Engineer: Which surface does the binder cover on the ESAT-6-like protein from Thermomonosporaceae?

Analyst: Mostly the faces of its helices. Greasy residues dominate, among them L33, L40, F52, V55, F59, F63, L70 and I73, with W44 in a loop. Charged residues fringe them: E62, K65, D69, K76 and K83. The binder lays two helices across this surface. Structures and outcomes alike are computed: each verdict on binding rests on a model's score for the interface, not on a measurement.

Engineer: Here are the two starting sequences.
Target: MANQSSVNRQHMQQAAGKVQDAHGQIGQVKGQLNAHHGELQGAWKGESSAAFGQVYTLFETEFSKVLKDLNLIHEKLVDTKVKYERAEQEKTGRVNGLKGLVNG
Starting binder: MKELFRLIVQILRKAENLVAPFLKFLDDALPPPPGFPPPPDDDDDDDDDDIRIPIRKLRRERRNLSSRIRIFEILLSAL

Modelled complex:
């Protein structure tokens, strides 16, 4: 009848994996952005370069916020998955414990 | 010089394209509570370890990222 709990665990597992992948890829993007920003500063001088540098810093700040919030989402997904696994282990442990009392 | 700016825009768009599908997947995986309206008085401050807080922040951050990319593209087209 109801497989809603197992479907929710599957979705949380997939979401946790996708968050981890996104976090890693955004980190790589941030690193590539910093490298290109350094190349630009070395090759381009003037007031226009300084203005783009300020915009670039805003992007760096935004990526840091994204990485922080992805980390929090991952932590919450893992915490929720652990709660579901413990609930299933407790049900299984009670059944096995009853079988142990009967069988010896 | 212009090629470096184009690379930067491509990288920023990749970052946006990574975040947007993830937010959609989370919307599908985490349906709203059916017996409760959106909590307007439920400040997202401190009494809630709910995953919804960082997801809402991530949506805002994705919108900010999109807006800043558009501004940056406009600046580049003015070159």
């Amino acid at each position: 009848m109801a497989n809603q709990s197992s479907v929710n665990r599957q979705h949380m597992q997939q979401a946790a994996g996708k968050v981890q992948d996104a976090h890693g890829q955004i980190g790589q993007v941030k690193g590539q952005l910093n490298a290109h920003h350094g190349e630009l500063q070395g090759a381009w001088k003037g007031e226009s370069s300084a203005a783009f540098g300020q915009v670039y810093t805003l992007f760096e700040t935004e990526f840091s916020k994204v990485l922080k919030d992805l980390n929090l989402i991952h932590e919450k997904l893992v915490d929720t998955k652990v709660k579901y696994e413990r609930a299933e282990q407790e049900k299984t442990g009670r059944v096995n414990g009853l079988k142990g009392l009967v069988n010896g | 010089m212009k090629e470096l700016f184009r690379l930067i825009v491509q990288i920023l768009r990749k970052a946006e394209n990574l975040v947007a599908p993830f937010l959609k997947f989370l919307d599908d995986a985490l349906p709203p509570p059916p017996g409760f309206p959106p909590p307007p008085d439920d400040d997202d401050d401190d009494d809630d370890d709910d995953i919804r807080i960082p997801i809402r922040k991530l949506r805002r951050e994705r919108r900010n990222l999109s807006s800043r990319i558009r501004i940056f593209e406009i600046l580049l087209s003015a070159l």
The first design combines P33->L and D43->R, both in the loop between the binder's helices, with L58->I and R68->Y in its second helix. How does it do?

Analyst: It ranks better than the start, so all four mutations carry forward. The binder's R68 packs on the target's F59 and pairs with the opposite charge of E62. Y68 still touches both and adds V55 and L58. An aromatic ring probably suits this largely nonpolar patch. L33 picks up the target's M12, and I58 trades V66 for D69 and L70. R43, like D43, has no steady contact. The four come together, so none can claim the gain.

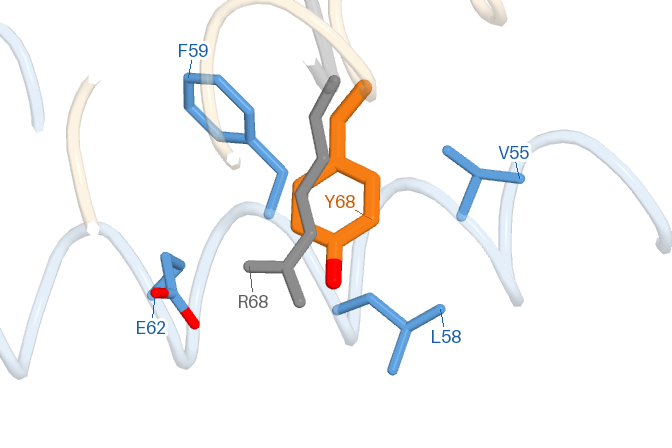
Close-up of R68->Y, old side chain gray and new one orange, with the target's V55, L58, F59 and E62 in blue. In every panel, a dashed line is a polar contact in that particular model; the text goes by what most predictions agree on, which may be fewer bonds.

Engineer: On the current lead, the next design has V19->K, L26->M and L30->H in the first helix and I58->G in the second. What happens?

Analyst: The combination is predicted to be badly damaging, and the current lead stays. In the lead, the binder's I58 packs on the target's D69 and L70, while V19, L26 and L30 make only light contact, with I26 and V66, I73, and M12 and L77 respectively. The model can't place the mutated binder with confidence, so there are no new contacts to read. Glycine has no side chain to cover L70, and K19 brings charge towards nonpolar I26 and V66; either may contribute.

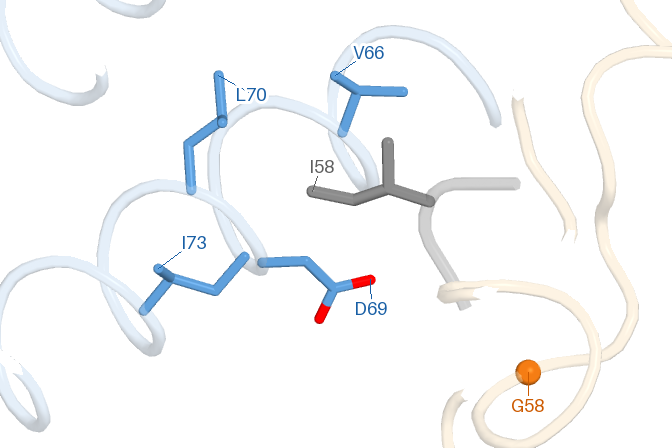
Close-up of I58->G, with the variant laid onto the earlier design's pose, near the target's V66, D69, L70 and I73.

Engineer: Next come I11->M in the first helix and F72->I in the second. Does the ranking move?

Analyst: Hardly; the pair is tolerated, and the current lead stays. The binder's I11 sits on the target's L33 and H36; M11 keeps L33 but exchanges H36 for V29 and Q32. F72 covers F52, V55, Y56 and F59, whereas I72 holds only F52 and V55, as a smaller side chain might. Elsewhere, L76 gains W44 and F52, which may offset that loss. Both new residues are still nonpolar, in keeping with the surface beneath them.

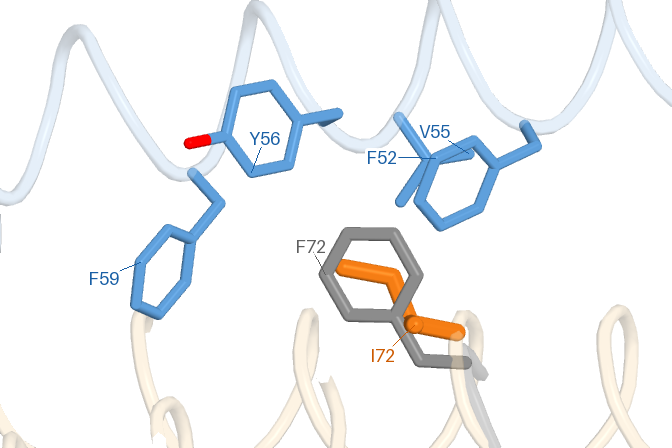
Close-up of F72->I with the target's F52, V55, Y56 and F59.

Engineer: The next design pairs P34->D in the loop with P54->Y in the second helix. Where does it rank?

Analyst: Worse, so neither mutation is kept. The binder's P34 touches the target's N8, and D34 loses that contact. P54 packs on D69 and I73; Y54 keeps I73 and swaps D69 for L72. Nearby, I51 and I55 both lose I73, and Y68 loses V55. The larger tyrosine may crowd its neighbors, but the two mutations aren't separated.

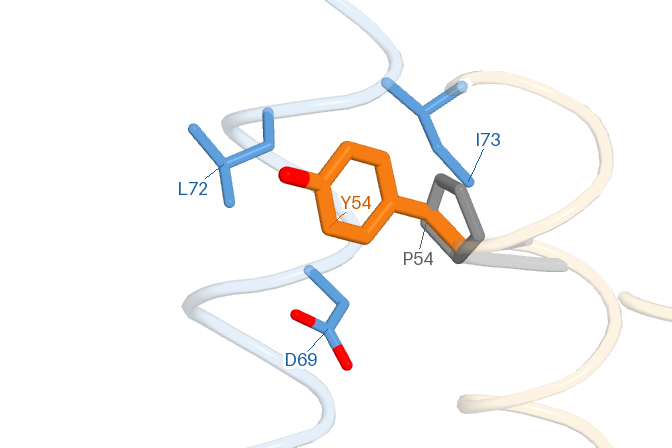
Close-up of P54->Y with the target's D69, L72 and I73.

Engineer: Now F25->L in the first helix and L65->Q in the second. What is the prediction?

Analyst: Computed binding goes down sharply, and the current lead is unchanged. The binder's F25 rests on the target's A15 and K18, and L65 on F59, E62 and F63. With both replaced, no reliable pose remains. Glutamine's polar end is probably a poor match for the two phenylalanines, though F25->L could share the blame.

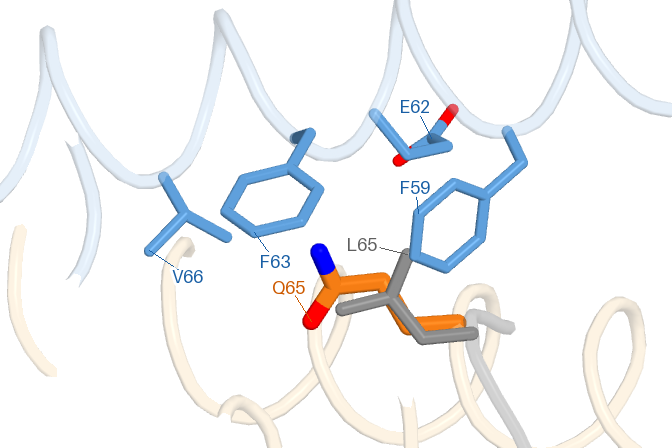
Close-up of L65->Q with the target's F59, E62, F63 and V66.

Engineer: The following design changes E61->V and I69->M, both in the second helix. Better or worse?

Analyst: Worse, and the current lead holds. The binder's E61 packs on the target's K65 and V66, with the like charges of E62 and D69 close by. I69 packs on F59. The variant's pose is too uncertain to show what replaces these contacts. Valine removes the repulsion but also the negative charge beside K65, and that second loss may matter more. The effect of I69->M can't be split off.

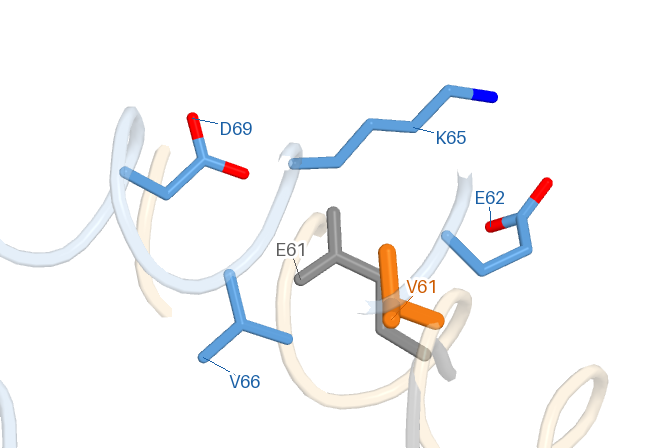
Close-up of E61->V with the target's E62, K65, V66 and D69.

Engineer: Next, L4->A and L30->W in the first helix, with I71->L in the second?

Analyst: Predicted affinity falls, so all three are dropped. In the lead, the binder's L4 packs on the target's E39 and L40, I71 packs on V55, and L30 only grazes M12 and L77. The model gives no dependable pose for the variant. Alanine is much smaller than leucine, so it probably covers L40 less well, but the design doesn't test that alone.

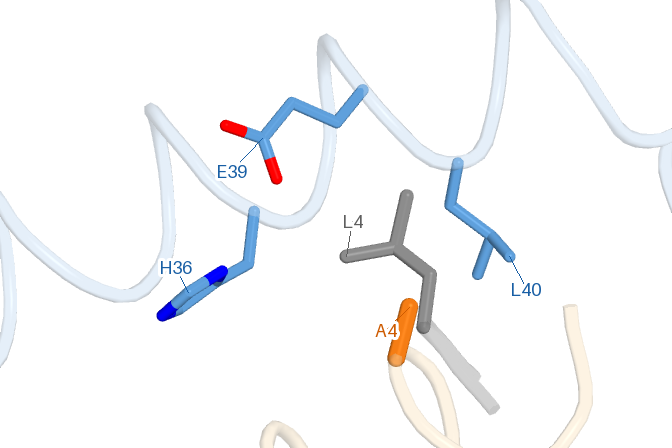
Close-up of L4->A with the target's H36, E39 and L40.

Engineer: One mutation by itself now: L12->M, in the first helix. What does it do?

Analyst: It is predicted to be advantageous and becomes part of the current lead. The binder's L12 packs on the target's L33 and F59; M12 keeps both and adds Y56. Methionine's longer, unbranched side chain likely helps it span this nonpolar spot. F25 also gains Q14, while P34 loses N8. With nothing else changed, the predicted gain belongs to this mutation.

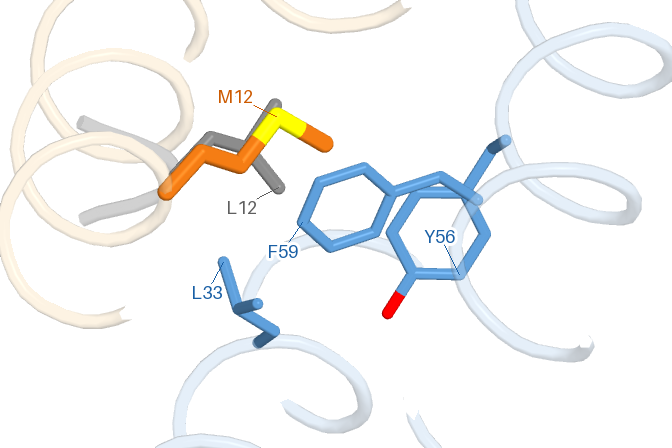
Close-up of L12->M with the target's L33, Y56 and F59.

Engineer: The next design takes K2->L and F22->I, both in the first helix. How does it compare?

Analyst: Predicted affinity is higher, and both mutations carry forward. The binder's residue 2 has no steady contact before or after. F22 packs on the target's K18, V19 and L70, while I22 settles on A22. Isoleucine is smaller and may sit more easily beside that small alanine. The binder's L26 gains V19, but E61's side chain loses its hydrogen bond to the backbone of V66. The contacts are mixed, and the two mutations share the credit.

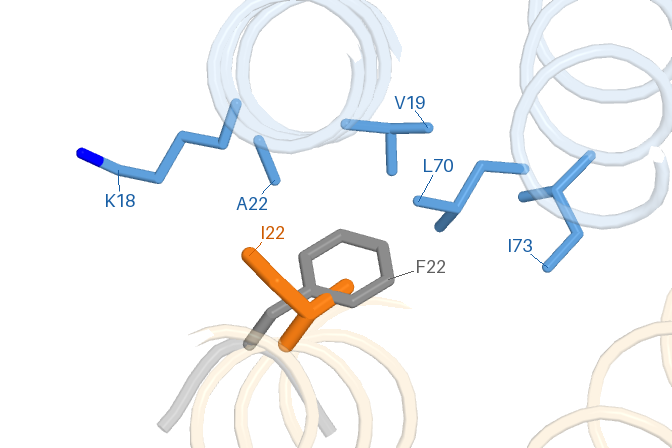
Close-up of F22->I with the target's K18, V19, A22, L70 and I73.

Engineer: What about M1->I at the start of the binder and F5->L in its first helix?

Analyst: Computed binding stays about level, and the current lead is kept as it is. The binder's M1 packs on the target's L40 and W44; I1 adds A43. F5 packs on W44 and F52; L5 keeps them and adds L40. Against that, D49 loses its salt bridge with K83. Swapping one nonpolar side chain for another seems acceptable at this greasy end.

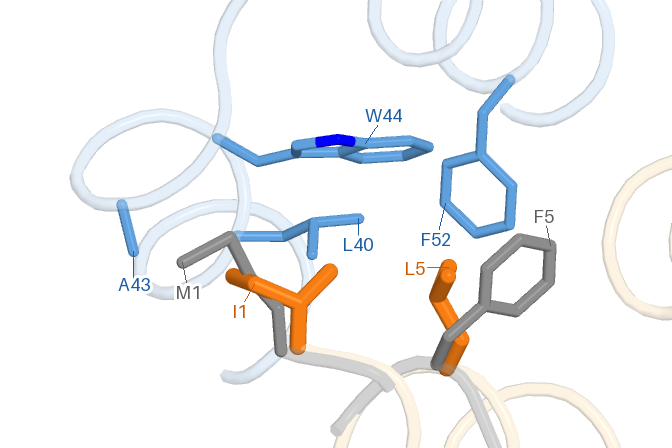
Close-up of M1->I and F5->L with the target's L40, A43, W44 and F52.

Engineer: Then A15->D in the first helix, plus I51->L and I58->V in the second?

Analyst: This design ranks far worse, and the current lead stands. Yet many contacts survive. The binder's D15 still touches the target's F63, as A15 does, and L51 matches I51 on I73, K76 and L77. V58 keeps D69 but loses L70. L4 shifts from E39 and L40 to L33, H37 and F52, and F5 loses W44. A charge against nonpolar F63 is a plausible problem, but the contacts don't account for so large a drop.

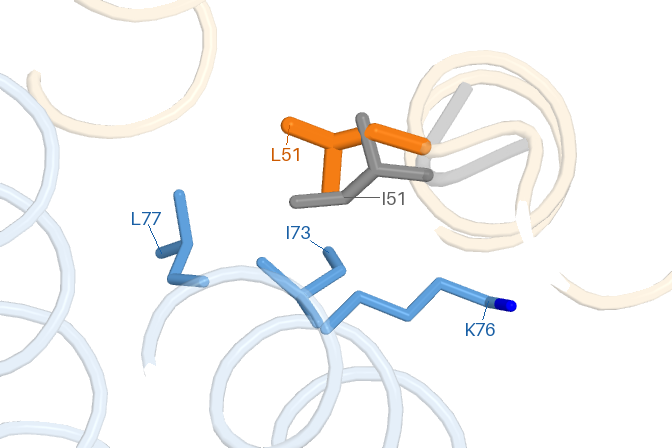
Close-up of I51->L with the target's I73, K76 and L77.

Engineer: The next one has I11->E and A29->L in the first helix and L65->Y in the second. What is the result?

Analyst: It ranks better, and all three join the current lead. The binder's I11 packs on the target's L33; E11 keeps it, adds Q32 and H36, and forms a hydrogen bond to H36. L65 covers F59, E62 and F63, while Y65 covers F59, F63 and V66. L29 makes only light contact, as A29 does. A polar side chain beside H36 and a ring beside two phenylalanines both look like reasonable matches, but the gain is shared.

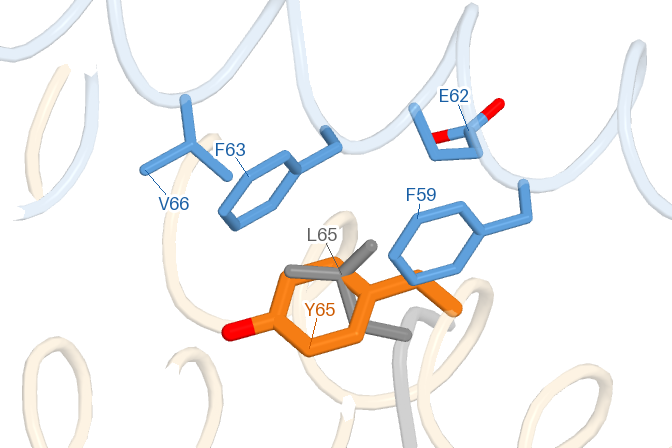
Close-up of L65->Y with the target's F59, E62, F63 and V66.

Engineer: Two mutations in the second helix follow: P54->Q and F72->Y. Up or down?

Analyst: Up, in computed binding, and both are carried forward. The contacts don't make the reason obvious. The binder's Q54 keeps the target's L72 and I73 but loses D69, and Y72 keeps F52 and V55 but loses Y56. F5 gains L40 and L29 gains H11, whereas I8 gives up H37 and F52. D48's backbone loses its hydrogen bond to K76, and D47 now lies near the like charge of D79.

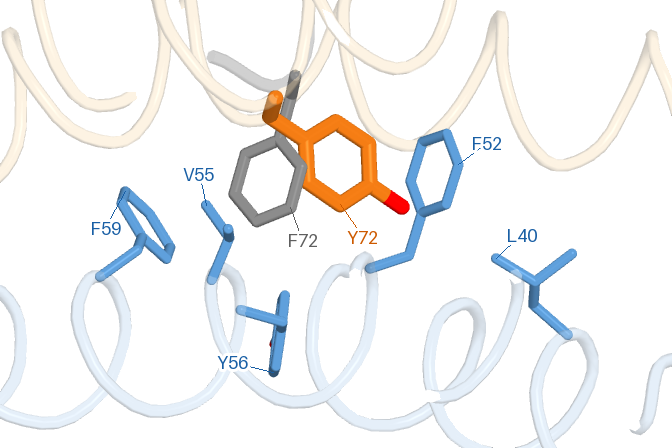
Close-up of F72->Y with the target's L40, F52, V55, Y56 and F59.

Engineer: And D47->N with I55->V, also in the second helix?

Analyst: There is no real change in predicted affinity, so the current lead remains. The binder's D47 forms salt bridges with the target's K76 and K83, despite D79's like charge nearby. N47 gives those up for hydrogen bonds to D79 and T80, a trade that may roughly balance. Residue 55 grazes I73 either way, and L29 loses H11.

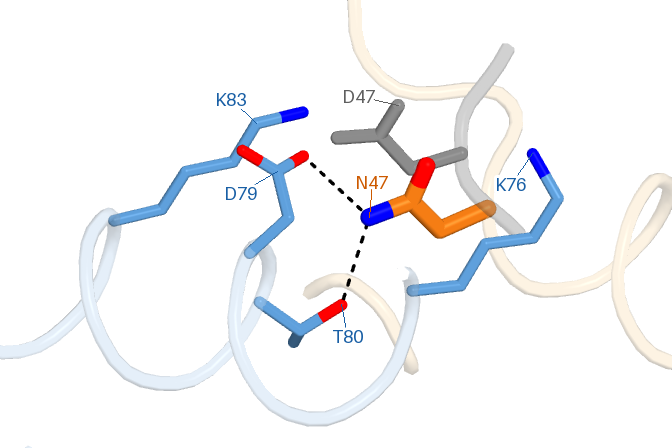
Close-up of D47->N with the target's K76, D79, T80 and K83.

Engineer: Next, M1->I at the start, F36->R in the loop and Y65->L in the second helix?

Analyst: The set is predicted to be damaging, and the current lead is retained. The binder's Y65 packs on the target's F59, E62, F63 and V66; L65 loses V66, perhaps because it is smaller. E61 also loses its side-chain hydrogen bond to the backbone of V66, and V19 loses I26. I1 gains A43 and W44, and residue 36 has no steady contact before or after. Losing the tyrosine is a likely factor, not an isolated one.

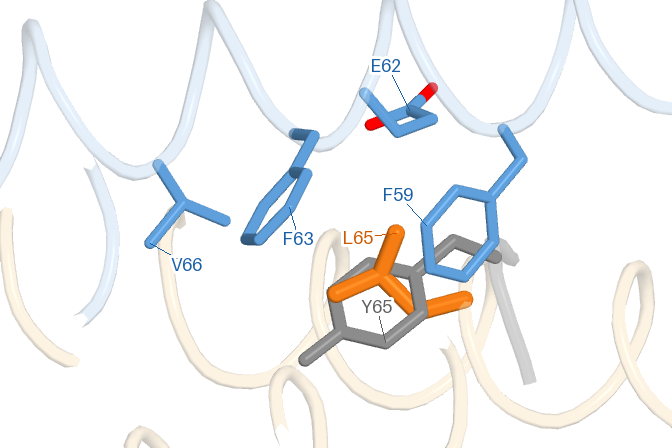
Close-up of Y65->L with the target's F59, E62, F63 and V66.

Engineer: Now E11->D and K14->P in the first helix, L33->M in the loop and L76->V in the second helix?

Analyst: This design ranks worse, leaving the current lead in place. The binder's D11 keeps the hydrogen bond to the target's H36 and the contact with L33, but loses Q32; aspartate is shorter than glutamate, which may be why. P14 loses V29, M33 loses a light touch on N8, and V76 stays on F52. Farther along, L75 loses A51 and L79 loses W44. No single mutation can be blamed.

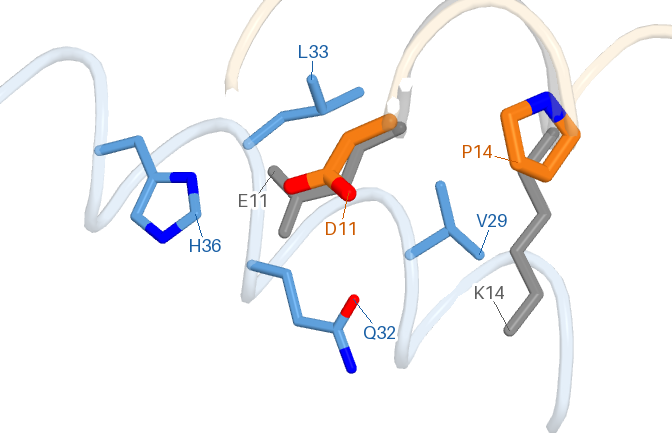
Close-up of E11->D and K14->P with the target's V29, Q32, L33 and H36.

Engineer: Which design finishes best?

Analyst: The one that brings in P54->Q and F72->Y, on top of the mutations carried forward before it. It ranks far better than the start.
Final binder: MLELFRLIVQEMRKAENLVAPILKFLDDLLPPLPGFPPPPDDRDDDDDDDIRIQIRKIRRERRNYSSYIRIYEILLSAL

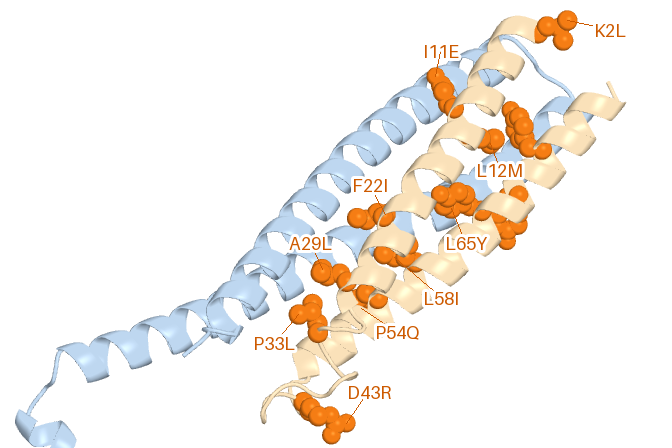
The whole final complex, target pale blue and binder pale orange, with side chains that differ from the start as orange spheres.

Engineer: So what does this target want from a binder?

Analyst: The predictions favor two helices with nonpolar faces and well-placed polar groups at the edges. In the first helix, L4, F5, I8 and M12 cover the stretch from the target's L40 and W44 to L33 and F59. M12 is the clearest lesson, because it was tested alone. F5 can apparently become leucine at little cost. Farther along, I22 and L26 meet A22, V19 and I73. At position 11, glutamate suits the spot by H36.

In the second helix, Y65, Y68, I69 and Y72 form the core over F52, V55, F59 and F63. Large side chains, especially aromatic ones, look favorable there, though 72 also tolerates isoleucine in an earlier lead. I58 covers D69 and L70. At the edge, E61 lies by K65, and D47 and D50 pair with K76; asparagine at 47 is predicted to do about as well.

What to avoid is less certain, since the losing mutations come in groups. The suspects are glutamine at 65, glycine at 58, alanine at 4, and charge at 15 or 19, where the target offers nonpolar neighbors. Position 54 stays open: tyrosine appears in a worse design and glutamine in a better one, each with a partner. Testing these one at a time would show which really matter to the prediction.